# A nanobody against a class I SAM-dependent methyltransferase

The target belongs to a family of enzymes that transfer methyl groups from S-adenosylmethionine. Its site comprises a helical stretch from Val8 to Tyr18, the segment from Gly76 to Tyr81, a strand and loop leading from Val95 to Asp102, and nearby Tyr121, Ile122, Glu123 and Tyr190.

Target sequence: MAFTESDVYNNEAFFKQYMKRRYRENSPNESIEKPAFFQLIGDVKGKKILDLGCGDAKFGEELLEKDCHSYTGIEGSELMYENAKKQLENQNGTVHFLNLKDYTYPPATFDLVTSRLALHYIEHLDTIFQNVFQTLKTNGTFTFSVQHPVITSSFESLQTSDKRTSWLVDDYFKLGKRVEPWIDQEVIKYHRTTEEYFTLLQQAGFTITSLKEATPNPAYFQNEEEYKRRLRIPLFLLFSCTK

Starting nanobody: QVQLVESGGGLVQAGDSLRLSCAASGRPVSDGAIGWFRQALGKEREFVAVIIGDGGITYYTDSVKGRFTISRDNAKNTVYLQMNSLKPEDTAVYYCARLLLYIGDSYPLPGFYAYWGQGTQVTVSS

The predicted pose of the binder on its target:
């Protein structure tokens, strides 16, 4: 098939939409996911941290400000990678432009591995969990967040109003590929049940210490009506695990 | 201003070698990803090779493995495609581009690349 001008145009629109969706600052990520994530990871002082899917590394800068020992980020978006490099300039932080499958995970190196809203893009999550287990020190912790399985089960509800009060759960036990419709491109996500996440973690050797669905906290909302709406549909699933 | 310029194409005999260059400006090649694609007359643009990240991880399409080598010179901000044992079926316009989004198996897909060069013609006669 010949490469055409419409293909170039569609690719640019895809990148813009992908960046806009993944890296929104005024999203439930900031009011719901982030507070829950910080609560799970606790005190990071002195910890060597690996962050899988680090974005622009604003999270990494916060960890360095909380006196972690060092921060290493892995990011697959070149634009976000370039921003992360600038963010961490003159600090004990490094970032790599890579897919998570291509990182060489050094054995028994990190005290904490984090991943925020990145793992639902990964097809072979069992391999990633095995790599994380290998790279953690004894008693090291792995904390991650994903889009909730209720959401990833079916994306048909995206075709309705963007102020939804309910979500269609369909094909929940059909694991695997889901296609989220974007302009004329498709974004692949991998639907897993909560049980599947739990099972994969146990099979990698982890002890699961926490499971959270990130109950919204009214302190992070300016609008009571929005807070009440967010109580209706779970958006995020978080795990914390030990080696 | 990110720009990529290919050079080194030409007419050669089957079995010969050529080295293509992709000179980059605006951003370094040392920690990014530059790929090569080719388009034969009447055919779709197809992935050839890519070099990714500060570790220089490489991938090749099957038809060129063992014959083509992608490399980079960080001081010159240039990526090379060394093409050995050329065949008539390697005849195409060769393009370089930057991989902007490496998710899943995105590296062979042209839709995840930007800043394409203008292309350089490689013709391999039998």
């Amino acid at each position: 098939m010949a490469f055409t001008e419409s293909d170039v145009y569609n690719n640019e629109a895809f990148f813009k939409q992908y960046m806009k969706r993944r890296y929104r600052e005024n999203s439930p990520n900031e009011s719901i996911e982030k507070p829950a994530f910080f609560q799970l990871i606790g005190d990071v002082k002195g910890k060597k941290i690996l962050d899988l899917g680090c974005g622009d590394a604003k999270f990494g800068e916060e960890l360095l400000e909380k006196d972690c020992h060092s921060y290493t980020g892995i990011e697959g978006s070149e634009l976000m990678y370039e921003n992360a490099k600038k963010q961490l300039e003159n600090q004990n932080g490094t970032v790599h432009f890579l897919n998570l499958k291509d990182y060489t995970y050094p054995p028994a190196t990190f005290d904490l591995v984090t991943s925020r809203l990145a793992l639902h893009y990964i097809e072979h999550l069992d391999t990633i969990f095995q790599n994380v287990f290998q790279t953690l020190k004894t008693n090291g912790t792995f904390t991650f967040s994903v889009q909730h399985p209720v959401i990833t089960s079916s994306f048909e509800s995206l075709q309705t109003s963007d102020k939804r009060t309910s979500w269609l759960v369909d094909d929940y036990f059909k694991l695997g590929k889901r296609v989220e419709p974007w302009i004329d491109q498709e974004v692949i996500k991998y639907h897993r049940t909560t049980e599947e996440y739990f099972t994969l973690l146990q099979q990698a050797g982890f002890t699961i210490t926490s499971l959270k669905e990130a109950t919204p906290n009214p302190a992070y909302f300016q609008n009571e009506e929005e807070y009440k709406r967010r109580l209706r549909i779970p958006l995020f699933l978080l795990f914390s695990c030990t080696k | 201003q990110v720009q990529l310029v290919e050079s080194g194409g030409g007419l050669v005999q089957a079995g010969d070698s050529l080295r293509l260059s992709c000179a980059a400006s605006g951003r370094p090649v040392s920690d990014g990803a530059i790929g090569w694609f080719r388009q034969a007359l009447g055919k779709e643009r197809e992935f050839v090779a890519v070099i990714i990240g500060d570790g220089g991880i490489t991938y090749y399409t099957d038809s060129v493995k063992g014959r083509f080598t992608i490399s980079r010179d960080n001081a010159k901000n240039t990526v090379y495609l060394q093409m050995n044992s050329l065949k008539p079926e390697d005849t195409a316009v060769y393009y370089c581009a930057r991989l902007l989004l490496y998710i899943g198996d995105s590296y062979p897909l042209p839709g995840f690349y930007a800043y394409w060069g203008q292309g350089t013609q490689v013709t391999v006669s039998s």

Numbering runs sequentially along each chain, without an antibody scheme. All structures and binding effects here are model predictions, and experiments might show otherwise. Each step makes replacements in the template, the best nanobody so far, and is compared with it.

## The flanking loops and the core of CDR3

The first step combines Gly55Gln in CDR2 with Gly104His in CDR3 and is far inferior by the score. Gly55 has no steady contact, while the backbone of Gly104 hydrogen-bonds to target Asn99. The variant cannot be placed reliably, and either replacement could be responsible.

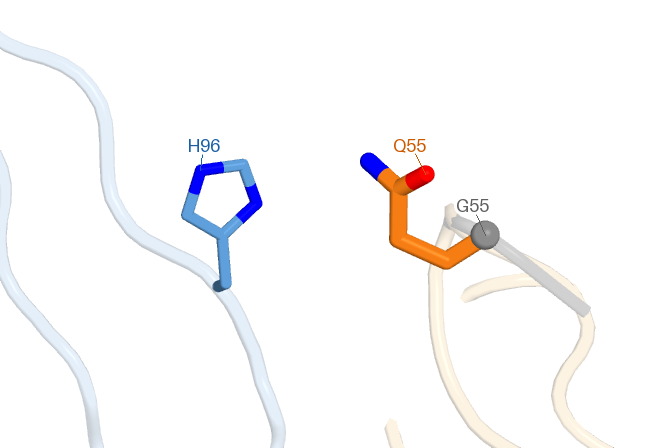
Gly55Gln near target His96, overlaid on the template's pose, with the old side chain gray, the new one orange and target residues blue. Dashes in these pictures mark polar contacts in a single prediction; the text follows the consensus of the predictions, so the two can differ.

Asp31Gly with Ala33Gly, both in CDR1, is superior by the score and becomes the template. The binder gives up Asp31's hydrogen bond and packing with target Tyr81 and its salt bridge to Lys85, but also sheds a like charge near Glu82. Ala33 no longer covers target Phe97; binder Ile52 and Leu99 now do, and Trp116 reaches target Val8. Charge relief and closer seating are both plausible explanations.

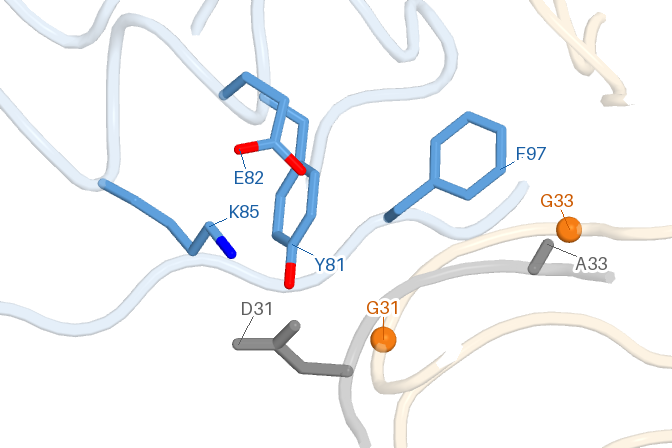
Asp31Gly and Ala33Gly with target Tyr81, Glu82, Lys85 and Phe97.

Leu100Phe with Tyr113Asp, in CDR3, scores as far inferior, with no dependable pose. In the template, Leu100 lies against target Phe15 and Glu78, pairing backbones with the latter, and Tyr113's backbone bonds to Asn11. A ring may crowd the first site, or aspartate may suit an acidic helix poorly.

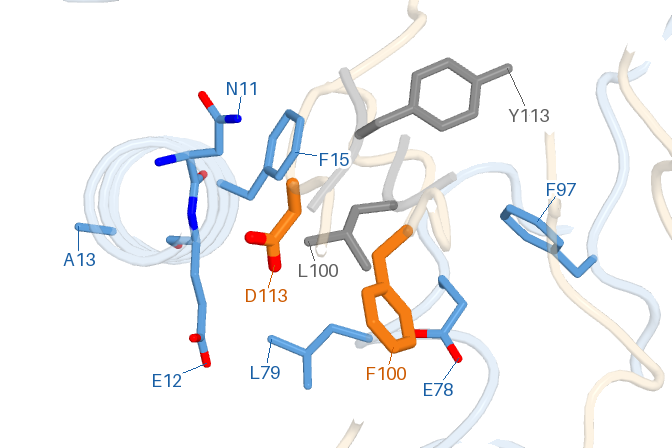
Leu100Phe and Tyr113Asp on the template's pose, near target Asn11, Glu12, Phe15 and Glu78.

Tyr102Trp with Gly104Asp is also far inferior, and its placement is uncertain. Binder Tyr102 pairs backbones with target Gly76, rests on Phe97, Leu98 and Asn99, and hydrogen-bonds to Asp102. Tryptophan may be too bulky here, while the aspartate adds negative charge near an acidic surface.

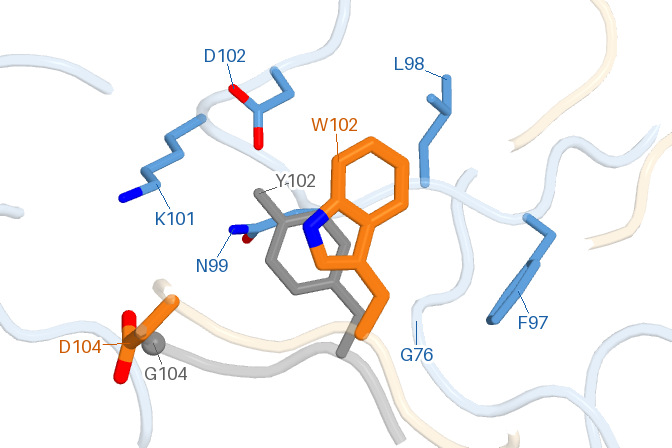
Tyr102Trp and Gly104Asp with target Gly76, Phe97, Leu98, Asn99 and Asp102.

The score rates Leu100Tyr with Ile103Val inferior. Tyr100 keeps the backbone bond to target Glu78 and the packing on Phe15, but its side chain leans on Glu12 in place of Glu78. Position 103 makes only glancing contact either way. Binder Phe112 and Trp116 lose their hold on target Phe15 and Val8, suggesting that the larger ring displaces its neighbors.

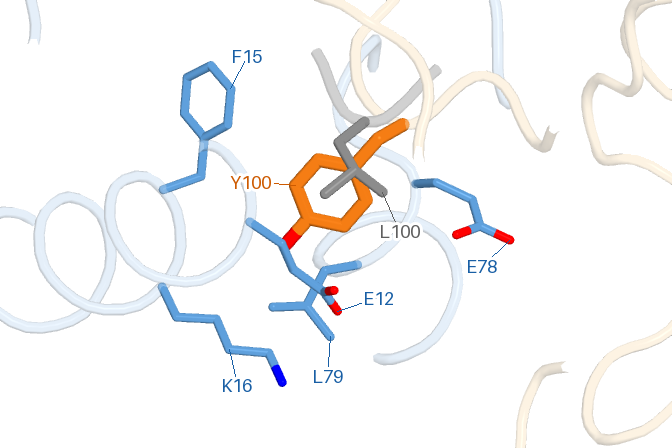
Leu100Tyr with target Glu12, Phe15 and Glu78.

## The strand around His96 and Phe97

Gly31Thr, Asp54Asn and Leu99Ile together are far inferior by the score. Gly31 only grazes the target, Asp54 hydrogen-bonds to its His96, and Leu99 covers its Phe97. Losing the charge or adding branched side chains could disturb this fit, but no reliable pose emerges to show which.

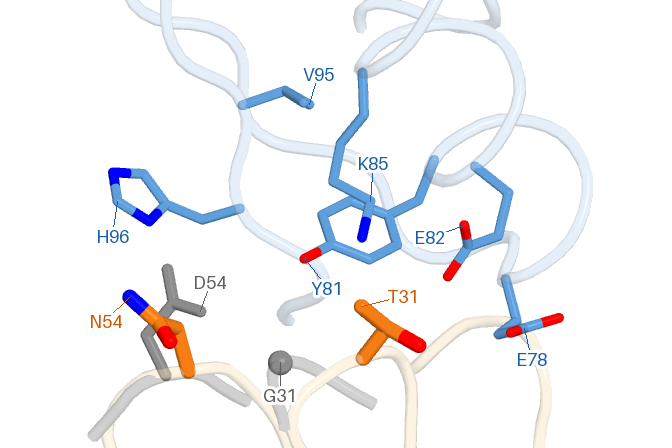
Asp54Asn and Gly31Thr on the template's pose, near target Tyr81, Lys85 and His96.

Gly33Ser, Asp54Ser and Phe112Tyr make another far inferior design without a settled pose. Serine adds bulk at 33, beside target Phe97, and at 54 may be too short to reach His96. Tyrosine adds a hydroxyl to the ring that meets target Phe15.

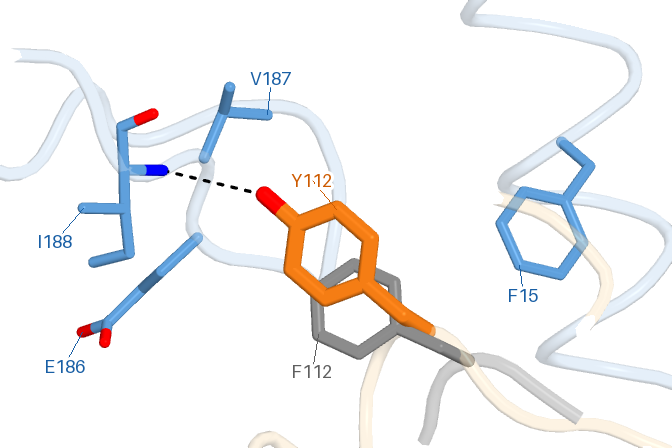
Phe112Tyr with target Phe15, Glu186, Val187 and Ile188.

Though chemically conservative, Asp54Glu with Tyr102Phe is far inferior and cannot be positioned with confidence. The first lengthens the side chain bonded to target His96; the second removes the hydroxyl that presumably bonds to Asp102. Their effects cannot be separated.

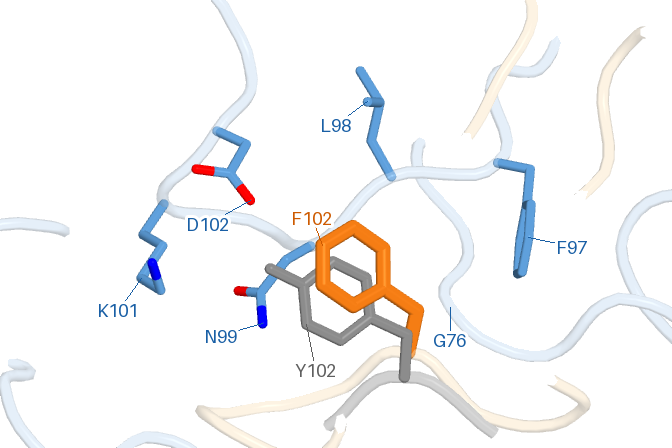
Tyr102Phe with target Gly76, Phe97, Asn99 and Asp102.

## The N-terminal helix and its neighbors

Tyr113Trp with Tyr115Asn proves far inferior by the score. Position 113 loses its backbone bond to target Asn11, and 115 its hydrogen bond and packing with Glu12. Binder Arg27 also stops packing against target Glu78. A new contact from binder Pro110 to target Phe3 apparently does not compensate.

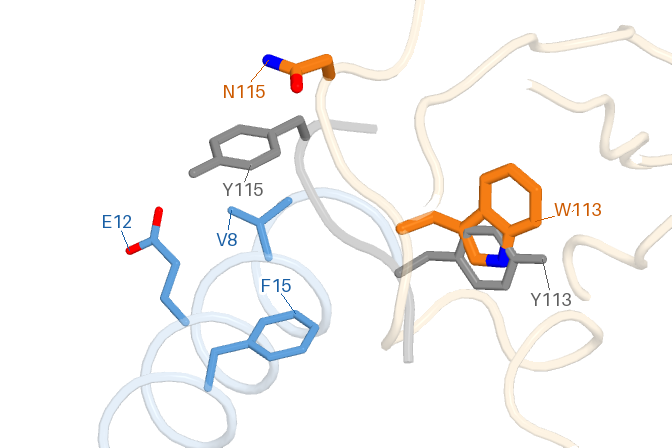
Tyr115Asn and Tyr113Trp with target Val8, Glu12 and Phe15.

The score likewise puts Leu101Phe with Asp105Gly far below the template, and the pose is uncertain. Binder Leu101 nestles among target Phe15, Tyr18, Met19 and Ser77, where a rigid ring may not fit. Glycine at 105 removes a salt bridge to target Lys101.

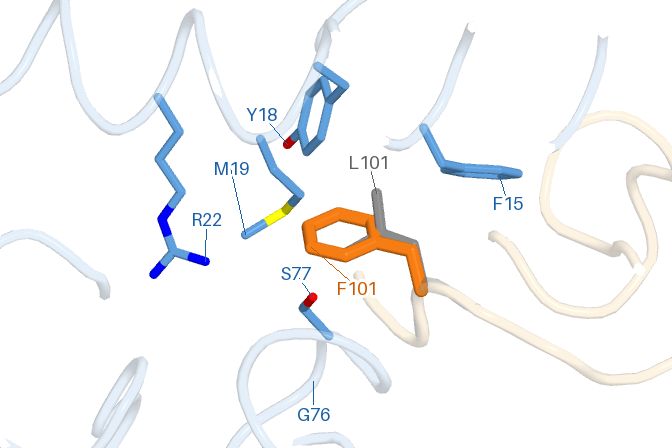
Leu101Phe with target Phe15, Tyr18, Met19 and Ser77.

Gly111Ser leaves the score essentially level, and the template stands. Glycine brushes target Asn11, Phe14 and Phe15, and serine brushes Asn11, Phe15 and Gln185. The small side chain seems tolerated but finds no firm partner.

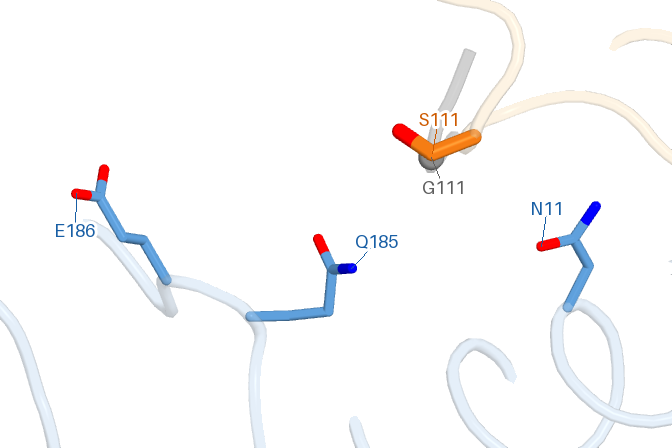
Gly111Ser with target Asn11, Gln185 and Glu186.

## The CDR3 loop and its surroundings

Gly104Tyr alone is superior by the score and is carried forward. The backbone bond to target Asn99 survives, while the new side chain packs against Ile188 and Tyr190 and hydrogen-bonds to the Ile188 backbone. The pose shifts, and binder Tyr113, Tyr115 and Trp116 release target Asn11, Glu12 and Val8. The new anchor appears to outweigh these losses, and position 104 evidently need not be glycine.

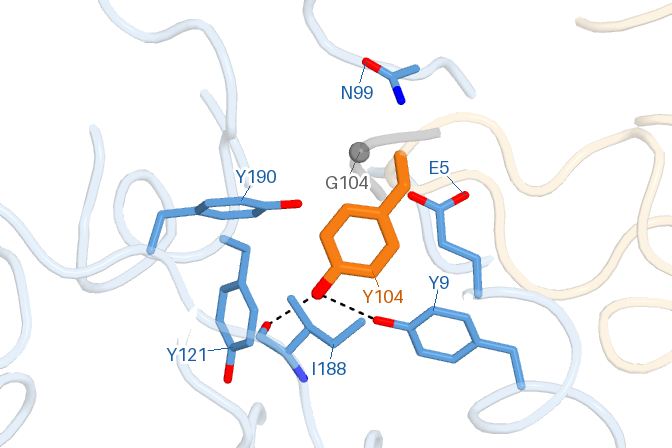
Gly104Tyr with target Asn99, Tyr121, Ile188 and Tyr190.

Ile103Met with Gly111Leu is far inferior to this template and yields no trustworthy pose. Ile103 only skims target Asn99, and Gly111 skims Asn10 and Asn11. Such light contacts do not explain the result.

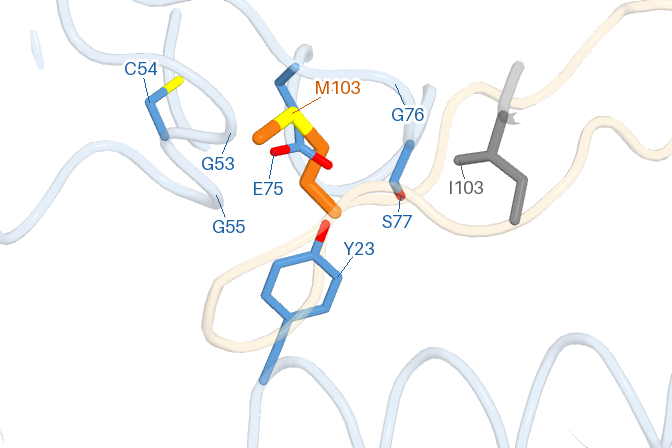
Ile103Met on the template's pose, near target Tyr23, Glu75, Gly76 and Ser77.

Ile52Leu with Phe112Ile also scores as far inferior, its placement unresolved. Binder Ile52 packs against target Phe97, whereas Phe112 now scarcely reaches Glu5. Altered branching at 52 might spoil that packing, or the ring at 112 might support the loop itself.

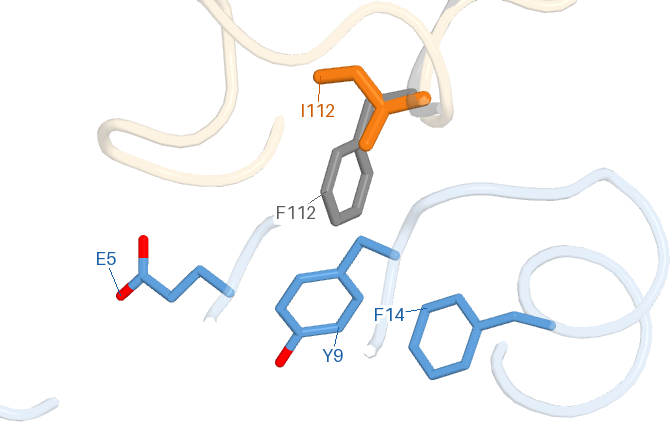
Phe112Ile on the template's pose, near target Glu5, Tyr9 and Phe14.

Ile57Val, Tyr102Thr and Tyr104Asn together are superior by the score and form the new template. Val57 still rests on target Asp102. Thr102 gives up contact with that residue, but keeps the backbone pairing with Gly76 and the packing along Phe97 to Asn99, and now packs on Gly76 too. Asn104 retains the Asn99 bond and trades Ile188 and Tyr190 for hydrogen bonds to the backbones of target Tyr121 and Glu123, partners well suited to an amide.

Meanwhile, binder Ile103 settles on target Ile122 and Tyr113 regains Asn11, although Asp105 comes near the like-charged Glu123 and Arg27 leaves Glu82. Smaller side chains may let the loop sit closer, but no single replacement can take the credit.

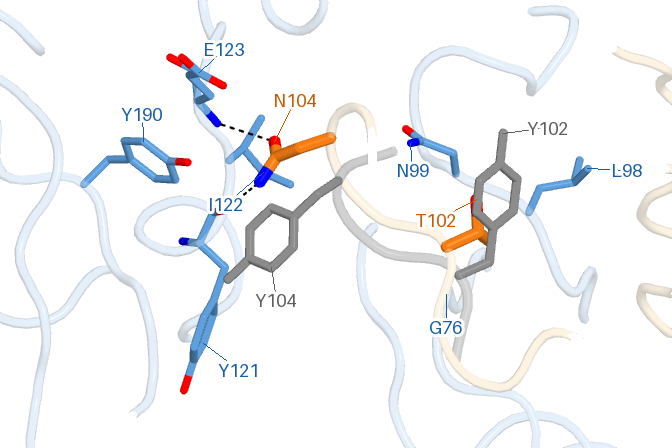
Tyr104Asn and Tyr102Thr with target Gly76, Asn99, Tyr121, Ile122 and Glu123.

Repeated on this template, Ile103Met with Gly111Leu is again far inferior and lacks a reliable pose. Ile103 now packs against target Tyr121 and Ile122, and Gly111's backbone bonds to Asn11. Either fit could be disturbed, though the pair also fares badly without these contacts.

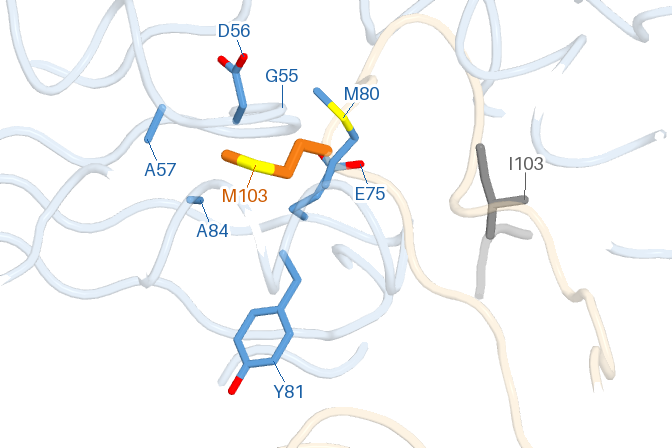
Ile103Met on the template's pose, near target Gly55, Asp56, Glu75 and Tyr81.

Pro110Met alone is far inferior by the score, with no secure placement. Proline makes only faint contact with target Val8 and Asn11, so the interface offers little explanation. Its ring may instead hold CDR3 in shape.

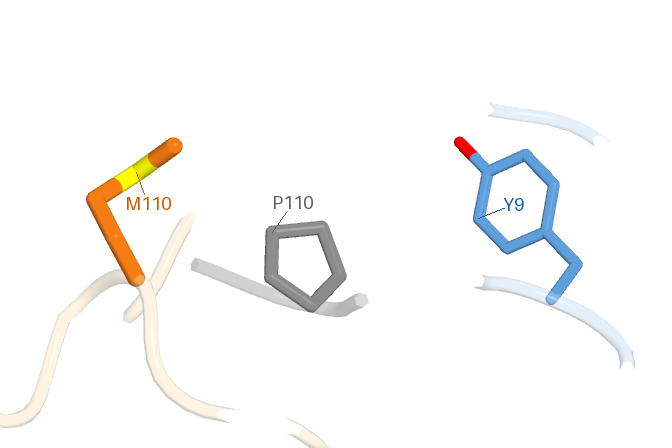
Pro110Met on the template's pose, near target Tyr9.

## The interface as a whole

The best design carries Asp31Gly, Ala33Gly, Ile57Val, Tyr102Thr and, by way of tyrosine, Gly104Asn. It is far superior to the start by the score, and its interface is confidently predicted.

Final nanobody: QVQLVESGGGLVQAGDSLRLSCAASGRPVSGGGIGWFRQALGKEREFVAVIIGDGGVTYYTDSVKGRFTISRDNAKNTVYLQMNSLKPEDTAVYYCARLLLTINDSYPLPGFYAYWGQGTQVTVSS

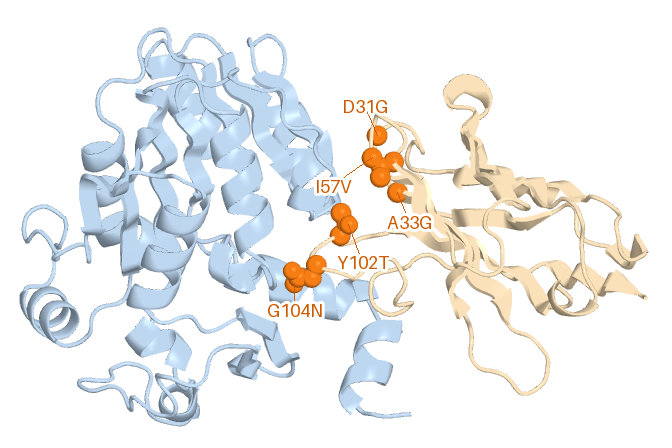
The final complex, with the target pale blue, the binder pale orange and side chains that differ from the start as orange spheres.

The predictions favor a CDR3 whose backbone bonds from positions 100, 102 and 104 to target Glu78, Gly76 and Asn99. Leucines at 100 and 101 cover target Phe15 and Tyr18, Ile103 meets Tyr121 and Ile122, and compact threonine serves at 102. Position 104 benefits from a side chain that reaches target backbone: tyrosine on its own, or asparagine alongside Thr102 and Val57.

Around this core, the predictions favor glycines at 31 and 33, with aliphatic Ile52 and Leu99 on target Phe97. The best design also keeps Arg27 and Arg98 paired with target Glu78, Asp105 with Lys101, Asp54 with His96 and Tyr59 with Asp102, while the backbones of 111 and 113 hold Asn11.

The clearest change to avoid is replacing Pro110, at least with methionine. Aromatic rings at 100 or 101, substitutes for Asp54, and Met103 with Leu111 also appear only in inferior designs, although each is tested only in combination.